# Side-chain substitutions in a minibinder against FlaF

The target was the flagellar biosynthesis regulatory protein FlaF from Alphaproteobacteria.

Target sequence: MSNSSTTDRIKISVDLANAGSRDELIDDMALPFLDLAEKIEAARLNKADGETWQAIFETNLFLWRFISHFLPHHFGEDVTPETRELLSRISQFMTKVTVALADRDAKDPELLEKIVNLNLNMCDQILAMRGRLSEK

Starting binder sequence: SADILLELFRGVLIGLDEDDIPVEQMSVADQLRLLDRLDAEVPDPDPDGPLSRRVREIDAPLEAADEDDEAYERRMEAYREALRRA

Backbone model:
């Protein structure tokens, strides 16, 4: 069974990734989120088994735990405590949803859509930083 | 800069709630309130479940890394290696 709107959303992010000038650091950080969104959608459409879902969810946890630990190393002193808290809270939410999905045999399609959209949005936003960090 | 990071975080939340105000108009406080609502709808995880344990296993080496350049490069290599396994 196909969900054409989520698949179409992924195509938009793929087009964005291919359109700009490559930046090794930015791309290394961003593209894994796109790859994972693609894997989640494929697993949903192909009705993947539990071992495949387990691997996908562990990778998603790793990405979001990793970014929550390392992105703040790049924050300057002008970043407010509230903004630092926002990253932490987004990562905590993603972690909670991922674990909740993994705890159940039946994967809630609304929660799956949230994971996919968060990963696509994260990829898009990091890619939008191509060339902007060099303005320092 | 703070402006670039705020734009990033606003964009991450696009489309997660049907009743969202336009993301470009959301303050940090608005975004935190949205996350509170979204979080409340998610079942609490089993703290002894396999993925809850996995989160702690992932966090431990990340928390142990220090601030020097060599520790940072090890963390980046670990990140890339995990992506290759996915």
């Amino acid at each position: 069974m196909s969900n054409s709107s989520t698949t179409d959303r992924i195509k938009i992010s793929v087009d964005l990734a291919n359109a700009g000038s490559r930046d090794e650091l930015i791309d290394d950080m961003a593209l894994p989120f796109l790859d994972l969104a693609e894997k989640i959608e494929a697993a949903r459409l192909n009705k993947a088994d539990g071992e495949t879902w387990q691997a996908i969810f562990e990778t998603n946890l790793f990405l979001w735990r990793f970014i929550s630990h390392f992105l703040p190393h790049h924050f300057g002193e002008d970043v407010t405590p509230e903004t630092r808290e926002l990253l932490s809270r987004i990562s905590q939410f993603m972690t909670k949803v991922t674990v909740a999905l993994a705890d159940r045999d039946a994967k809630d399609p609304e929660l799956l859509e949230k994971i996919v959209n968060l990963n696509l949005n994260m990829c898009d936003q990091i890619l939008a930083m191509r060339g902007r960090l060099s303005e320092k | 800069s703070a402006d670039i990071l705020l734009e990033l975080f606003r964009g991450v939340l696009i489309g997660l709630d049907e009743d969202d105000i336009p993301v470009e108009q959301m303050s940090v406080a608005d975004q935190l309130r949205l996350l509170d609502r979204l979080d409340a709808e998610v079942p609490d995880p089993d703290p002894d479940g396999p993925l809850s344990r996995r989160v702690r296993e992932i966090d431990a080496p990340l928390e142990a890394a220090d601030e020097d350049d060599e520790a940072y490069e090890r963390r980046m290599e670990a990140y890339r290696e995990a992506l290759r396994r996915a």

All structures and outcomes described here were computed predictions, and none was tested by experiment.

## The central helices and their connecting loop

The first variant, R54H, ranked level with the starting design, which served as the template until a variant outranked it. Arg54, on binder helix 3, had formed a salt bridge with target Glu58. Histidine stayed against the glutamate but gave up the ion pair, suggesting that the charge contributed little.

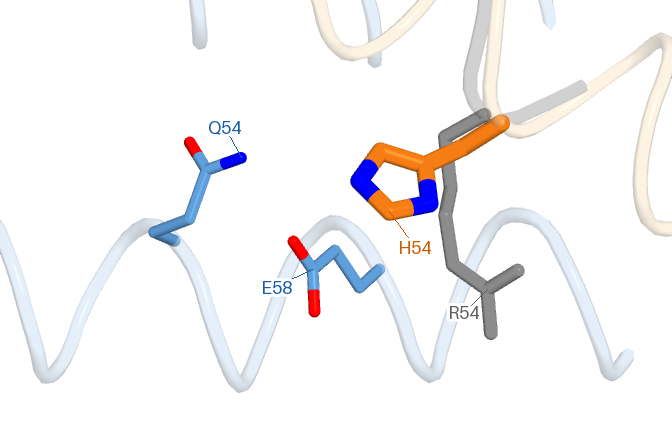
R54H near target Gln54 and Glu58, with the old side chain in gray, the new one in orange and target residues in blue. Each close-up shows one of several predicted models, with close polar atoms joined by dashes; the description keeps to bonds found in a majority of the models.

P43F was predicted to be harmless. Pro43, in the binder loop between helices 2 and 3, had rested against target Arg104, whereas phenylalanine only grazed target Lys96, Ala100 and Arg104. The larger ring apparently found no pocket to fill.

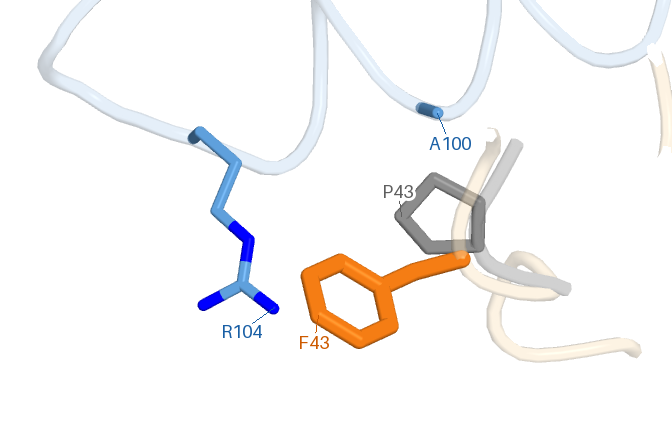
P43F with target Ala100 and Arg104.

On binder helix 2, L32K left the ranking unchanged. Leucine had lain across target Glu85, Leu86 and Arg89, while lysine kept only Glu85 and formed a salt bridge with it. On this partly charged surface, the ion pair may have made up for the lost packing.

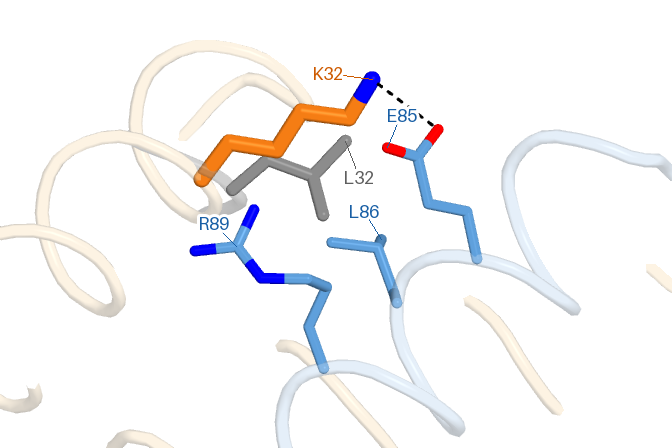
L32K beside target Glu85, Leu86 and Arg89.

A turn further along, D36N was also neutral. The binder's salt bridge to target Arg89 became a hydrogen bond. Asparagine has nearly the shape of aspartate and can still accept a hydrogen bond from arginine, which seemed to be enough.

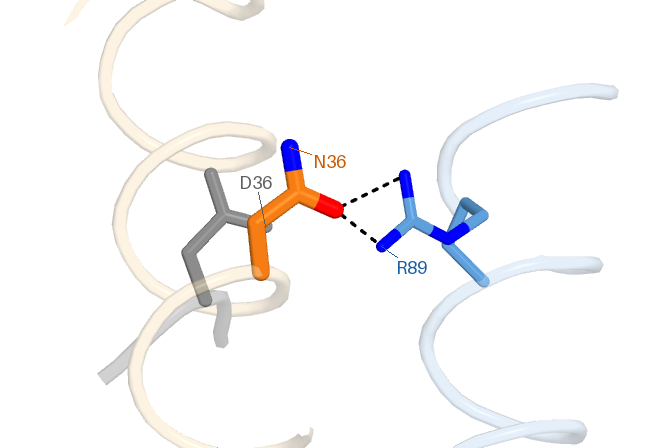
D36N and target Arg89.

## The outer helices and the approach to helix 3

The variant E7I/R75K/A82S brought neither a predicted gain nor a loss. On binder helix 1, Ile7 gave up the salt bridge from Glu7 to target Arg132. On helix 4, Lys75 settled against target Phe66, which arginine had only brushed, while Ser82 lost the contact alanine had made with target Phe62. These effects may have been individually small or may have cancelled.

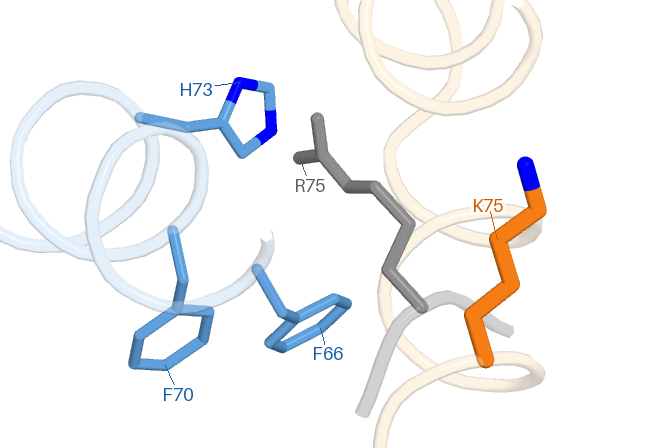
R75K with target Phe66, Phe70 and His73.

L51P ranked lower than the template. Leu51, early in binder helix 3, had sat among target Glu58, Leu61, Val99 and Ala102, but proline made no lasting contact. The binder's pose shifted, and its preceding loop lost both the packing of Pro45 against target Lys96 and Val99 and the backbone hydrogen bond from Asp46 to target Asp103. In this template, leucine probably helped seat the helix and loop together.

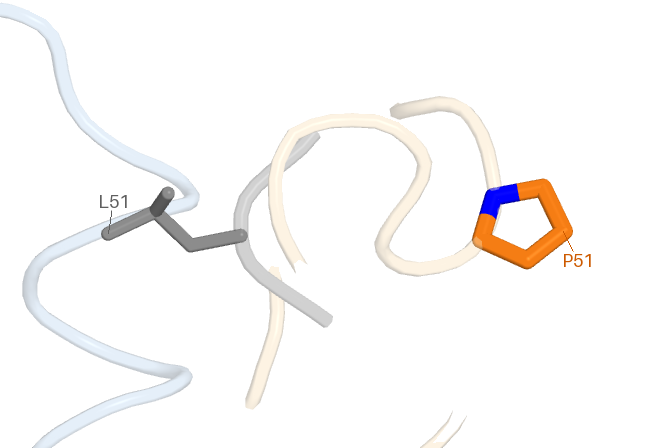
L51P, with the old binder laid onto the new pose and no target residue close enough to be drawn.

Within that binder loop, D46V made no appreciable difference to the ranking. Valine lay against target Asp103 without the backbone hydrogen bond, and far away binder Asp3 gained hydrogen bonds to target Thr80 and Thr83. The loop bond therefore seemed dispensable, or at least easily offset.

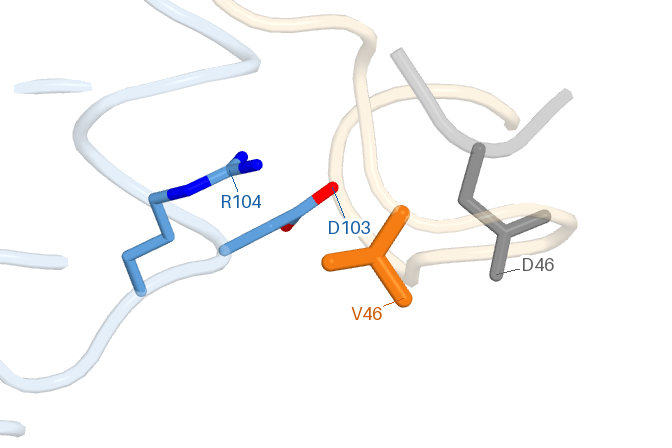
D46V next to target Asp103 and Arg104.

## Helix 1

L8N was predicted to be harmless. Binder Leu8 had touched target Met122 and Gln125. Asparagine lost the methionine but stayed against Gln125, adding a hydrogen bond involving the backbone. Binder Leu5, Leu6 and Val12 picked up contacts nearby, which may have compensated for the more polar side chain.

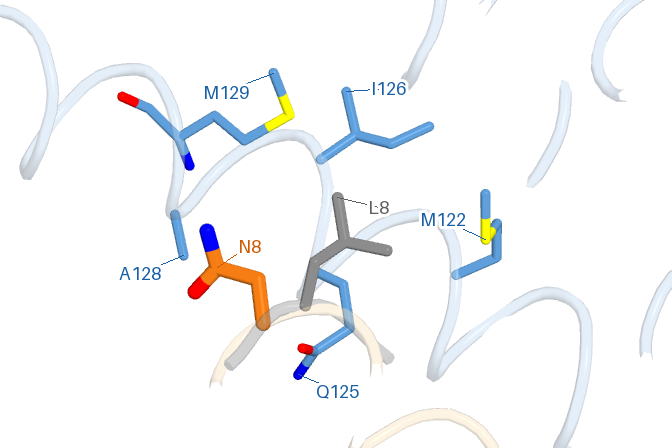
L8N among target Met122, Gln125, Ile126, Ala128 and Met129.

With E7L, the ranking stayed where it was. The binder lost its salt bridge to target Arg132, and leucine only skimmed that residue and Gln125. No other contacts changed, making this a fairly clean indication that the ion pair added little.

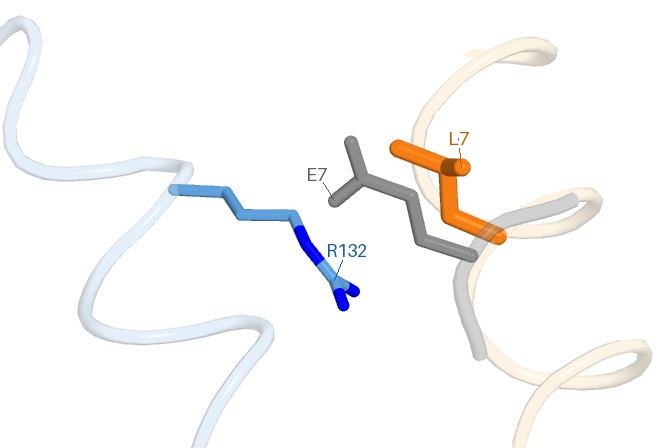
E7L and target Arg132.

F9L ranked higher and became the template. Binder Phe9 had reached target Thr83, Leu86, Leu87 and Ile90, whereas leucine kept only Leu86 and Leu87. Earlier in the helix, however, binder Ile4 now met target Phe75, and binder Leu5 met target Pro72 and Thr83. A plausible reading is that the smaller side chain, still hydrophobic, let its neighbors settle more closely against the target.

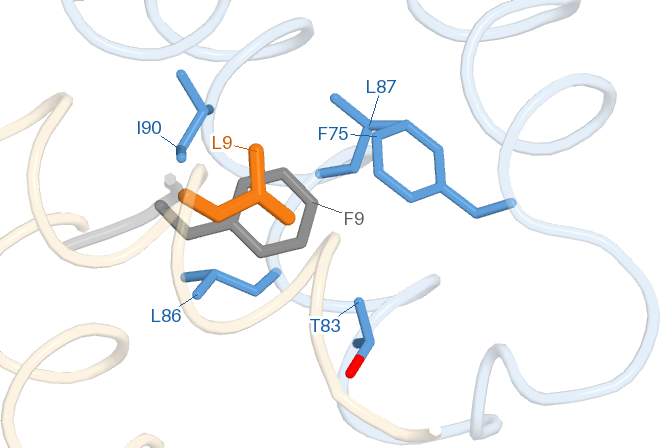
F9L with target Phe75, Thr83, Leu86, Leu87 and Ile90.

## Helices 2 to 4 and the target's aromatic surface

Added to the F9L template, D66H was neutral. Asp66, on binder helix 3, had made only glancing contact with target Phe70 and His73, and histidine was similarly peripheral to target His69 and Phe70. Neither side chain seemed engaged enough to matter.

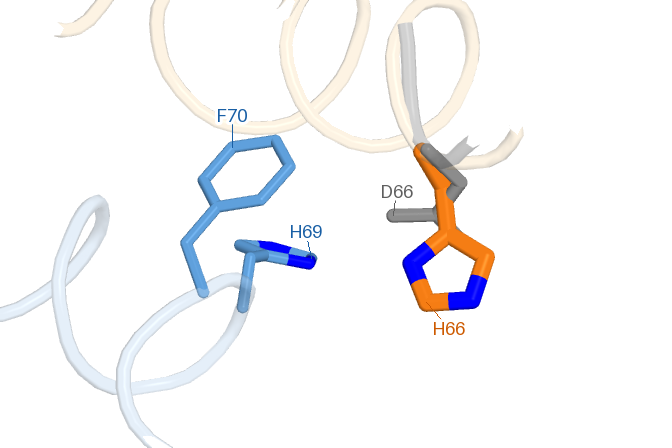
D66H near target His69 and Phe70.

D39A/P61M/R75A produced a large predicted gain and was carried forward with F9L as the new template. Binder Pro61 had made no stable target contact, but Met61 reached target Phe62. Binder Ala39 retained the backbone hydrogen bond to target Lys96 while losing the aspartate's salt bridge and packing, and binder Ala75 touched target Phe66, as Arg75 had in the preceding template. At the binder's N-terminus, Asp3 gained hydrogen bonding to target Thr80.

Methionine fits well against aromatic rings, and replacing a proline within helix 3 restores a backbone amide for helical hydrogen bonding. Alanine also favors helices. Any of these could have contributed, and since the substitutions arrived together, none could be credited alone.

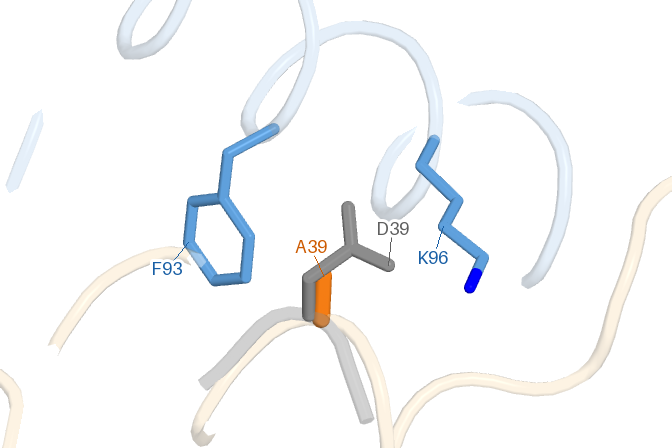
D39A beside target Phe93 and Lys96.

L51P/R54H/D59L ranked about the same as this new template. Binder His54 and Leu59 gave up the salt bridges to target Glu58 and Arg65, respectively. This time binder Pro51 remained against target Val99 and Ala102, although it lacked leucine's reach to Glu58 and Leu61. The cost of proline thus depended on its context. Perhaps Met61 helped hold helix 3 in place, but the other sequence differences could also have been responsible.

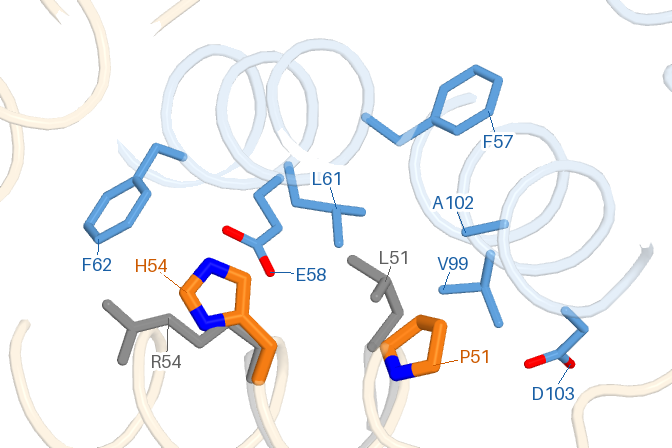
L51P and R54H with target residues including Glu58, Leu61, Phe62, Val99 and Ala102.

## The hydrophobic faces of helices 1, 3 and 4

I4W/V28R/L51M was predicted to be harmful. Binder Trp4 kept the contacts with target Phe75 and Met129 and added Leu133, while binder Met51 exchanged target Leu61 for Phe57. On helix 2, Val28 had rested on target Glu82 and Leu86, but arginine lost the leucine and hardly engaged the glutamate. Binder Leu5 also lost target Pro72. Poorer packing at position 28 or crowding by tryptophan might explain the result, but neither was isolated.

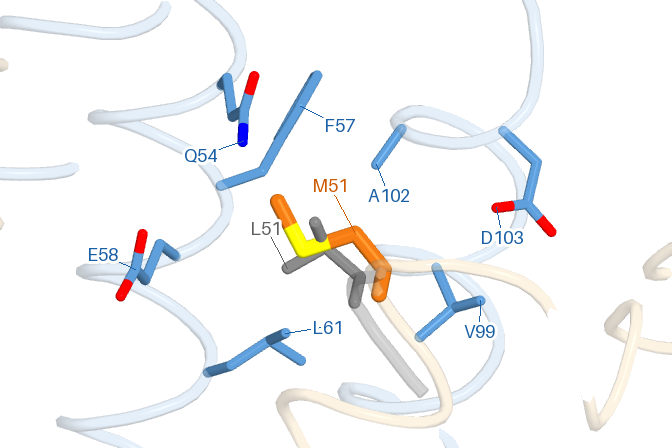
L51M among target residues including Phe57, Glu58, Leu61, Val99 and Ala102.

The combination L9E/D44E/A78H also ranked lower. Binder Glu44 preserved the salt bridge to target Lys96, and binder His78 preserved the contact with target Phe62. Binder Glu9 touched more of the target than leucine had, spanning Thr83, Leu86, Leu87 and Ile90 and hydrogen bonding to the Leu87 backbone. Burying a carboxylate in such nonpolar surroundings carries a desolvation cost, so L9E was the likeliest cause, though it was not tried alone.

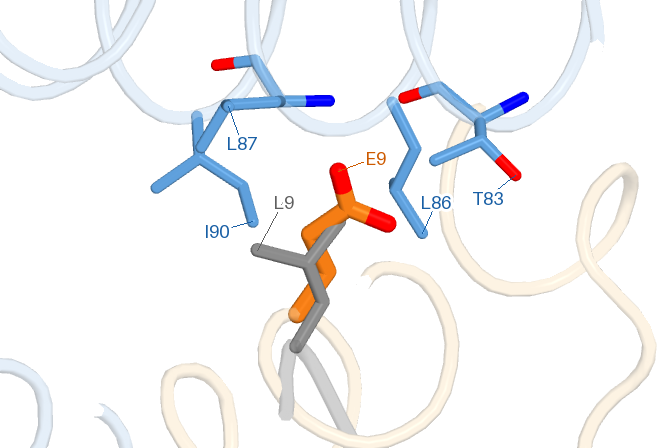
L9E with target Thr83, Leu86, Leu87 and Ile90.

On binder helix 4, A75T/Y79T/A82S gave a predicted loss. Binder Tyr79 had stretched across target Phe62, Leu63 and Phe66, and threonine reached only Phe62. Binder Thr75 added a contact with that same ring, while Ser82 lost it but still hydrogen bonded to target Thr59. Removing the large aromatic side chain was a plausible cause, although threonine and serine also favor helices less than the alanines they replaced.

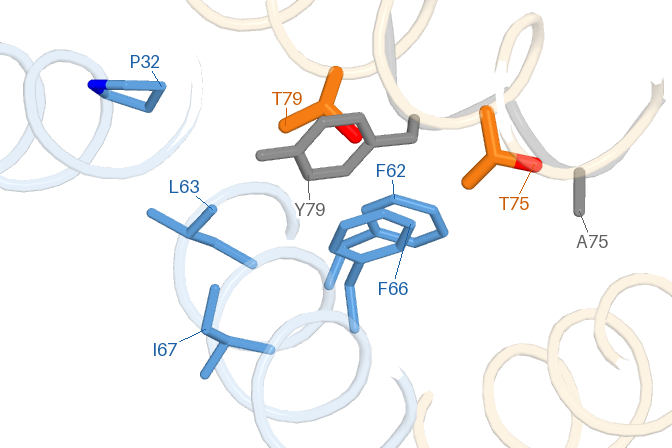
Y79T and A75T with target Pro32, Phe62, Leu63, Phe66 and Ile67.

I4V left the ranking unchanged. Despite being a carbon shorter, binder Val4 still met target Phe75 and Met129, and no other contacts changed. A small branched side chain appeared sufficient there.

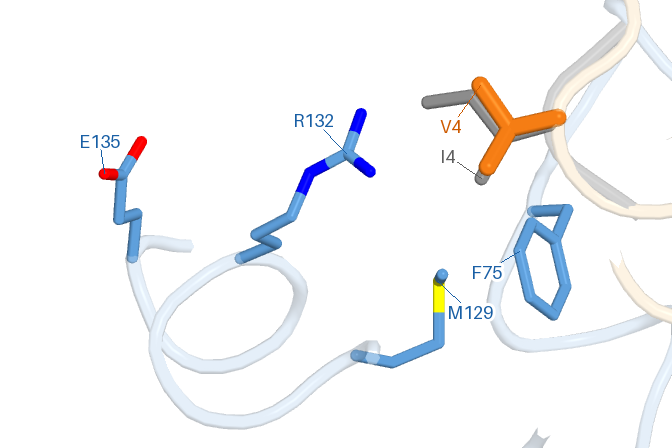
I4V near target Phe75, Met129, Arg132 and Glu135.

On binder helix 3, I58Y was predicted to be harmless. Isoleucine had contacted target Leu61, Phe62, Arg65 and Phe66. Tyrosine kept Leu61 and Phe62 and formed a hydrogen bond to the target backbone at Glu58, apparently an even exchange for the lost packing.

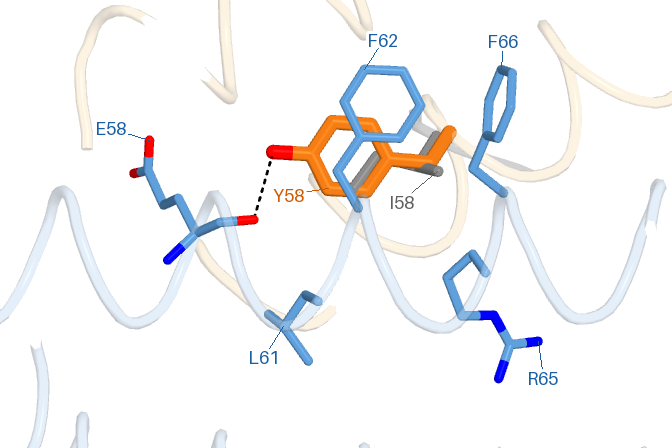
I58Y with target Glu58, Leu61, Phe62, Arg65 and Phe66.

R54H, now made alone on the current template, again ranked level. Binder His54 stayed against target Glu58 but lost the salt bridge and arginine's contact with target Phe62. This agreed with the earlier variants in suggesting that position 54 did not need a positive charge.

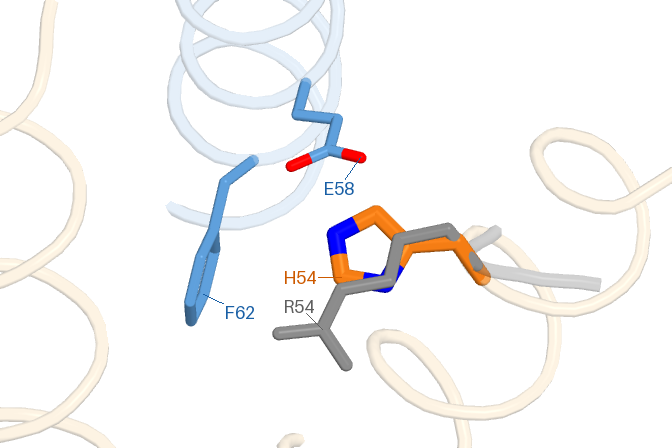
R54H beside target Glu58 and Phe62.

## The whole interface

The best design carried F9L/D39A/P61M/R75A. It ranked far higher than the starting design, and its interface was predicted with confidence.

Final binder sequence: SADILLELLRGVLIGLDEDDIPVEQMSVADQLRLLDRLAAEVPDPDPDGPLSRRVREIDAMLEAADEDDEAYERAMEAYREALRRA

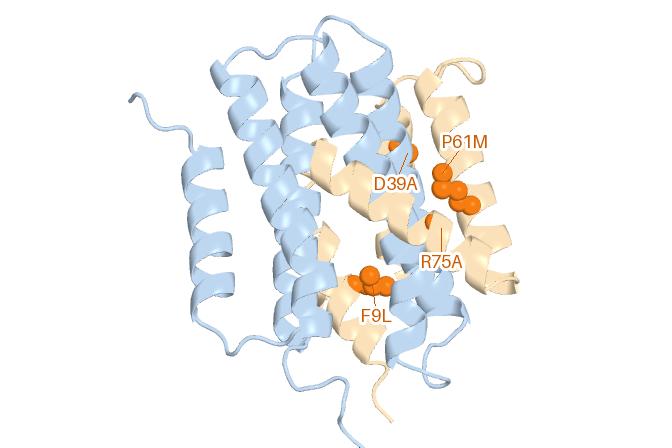
The final complex, with the target in pale blue, the binder in pale orange and the side chains that differ from the start as orange spheres.

The predictions favored a binder that covered FlaF's nonpolar surfaces with well-fitted hydrophobic side chains. On helix 1, the clearest preference was for leucine over phenylalanine at position 9, against target Leu86 and Leu87. Binder Ile4, Leu5, Leu8 and Val12 extended that face, although position 4 accepted valine and position 8 tolerated asparagine in the starting design. On helix 2, Val28 and Leu35 covered target Leu86, Ile90 and Phe93, though their individual contributions were not tested.

Around target Phe62 and Phe66, the favored arrangement combined binder Met61, a small Ala75 and an aromatic Tyr79, with isoleucine or tyrosine at position 58. The predicted gain from Met61 and Ala75 was shared with Ala39 on helix 2. Leucine was the safest choice at binder position 51, against target Leu61, Val99 and Ala102. By contrast, the salt bridges from binder positions 7, 36, 54 and 59 could each be given up in variants with no predicted loss.

The predictions argued for caution with proline at binder position 51, which was harmful in one context and tolerated in another. On the weaker evidence of combined substitutions, they also favored keeping charge away from positions 9 and 28, avoiding extra bulk at position 4, and not replacing the ring at position 79 with a short polar side chain.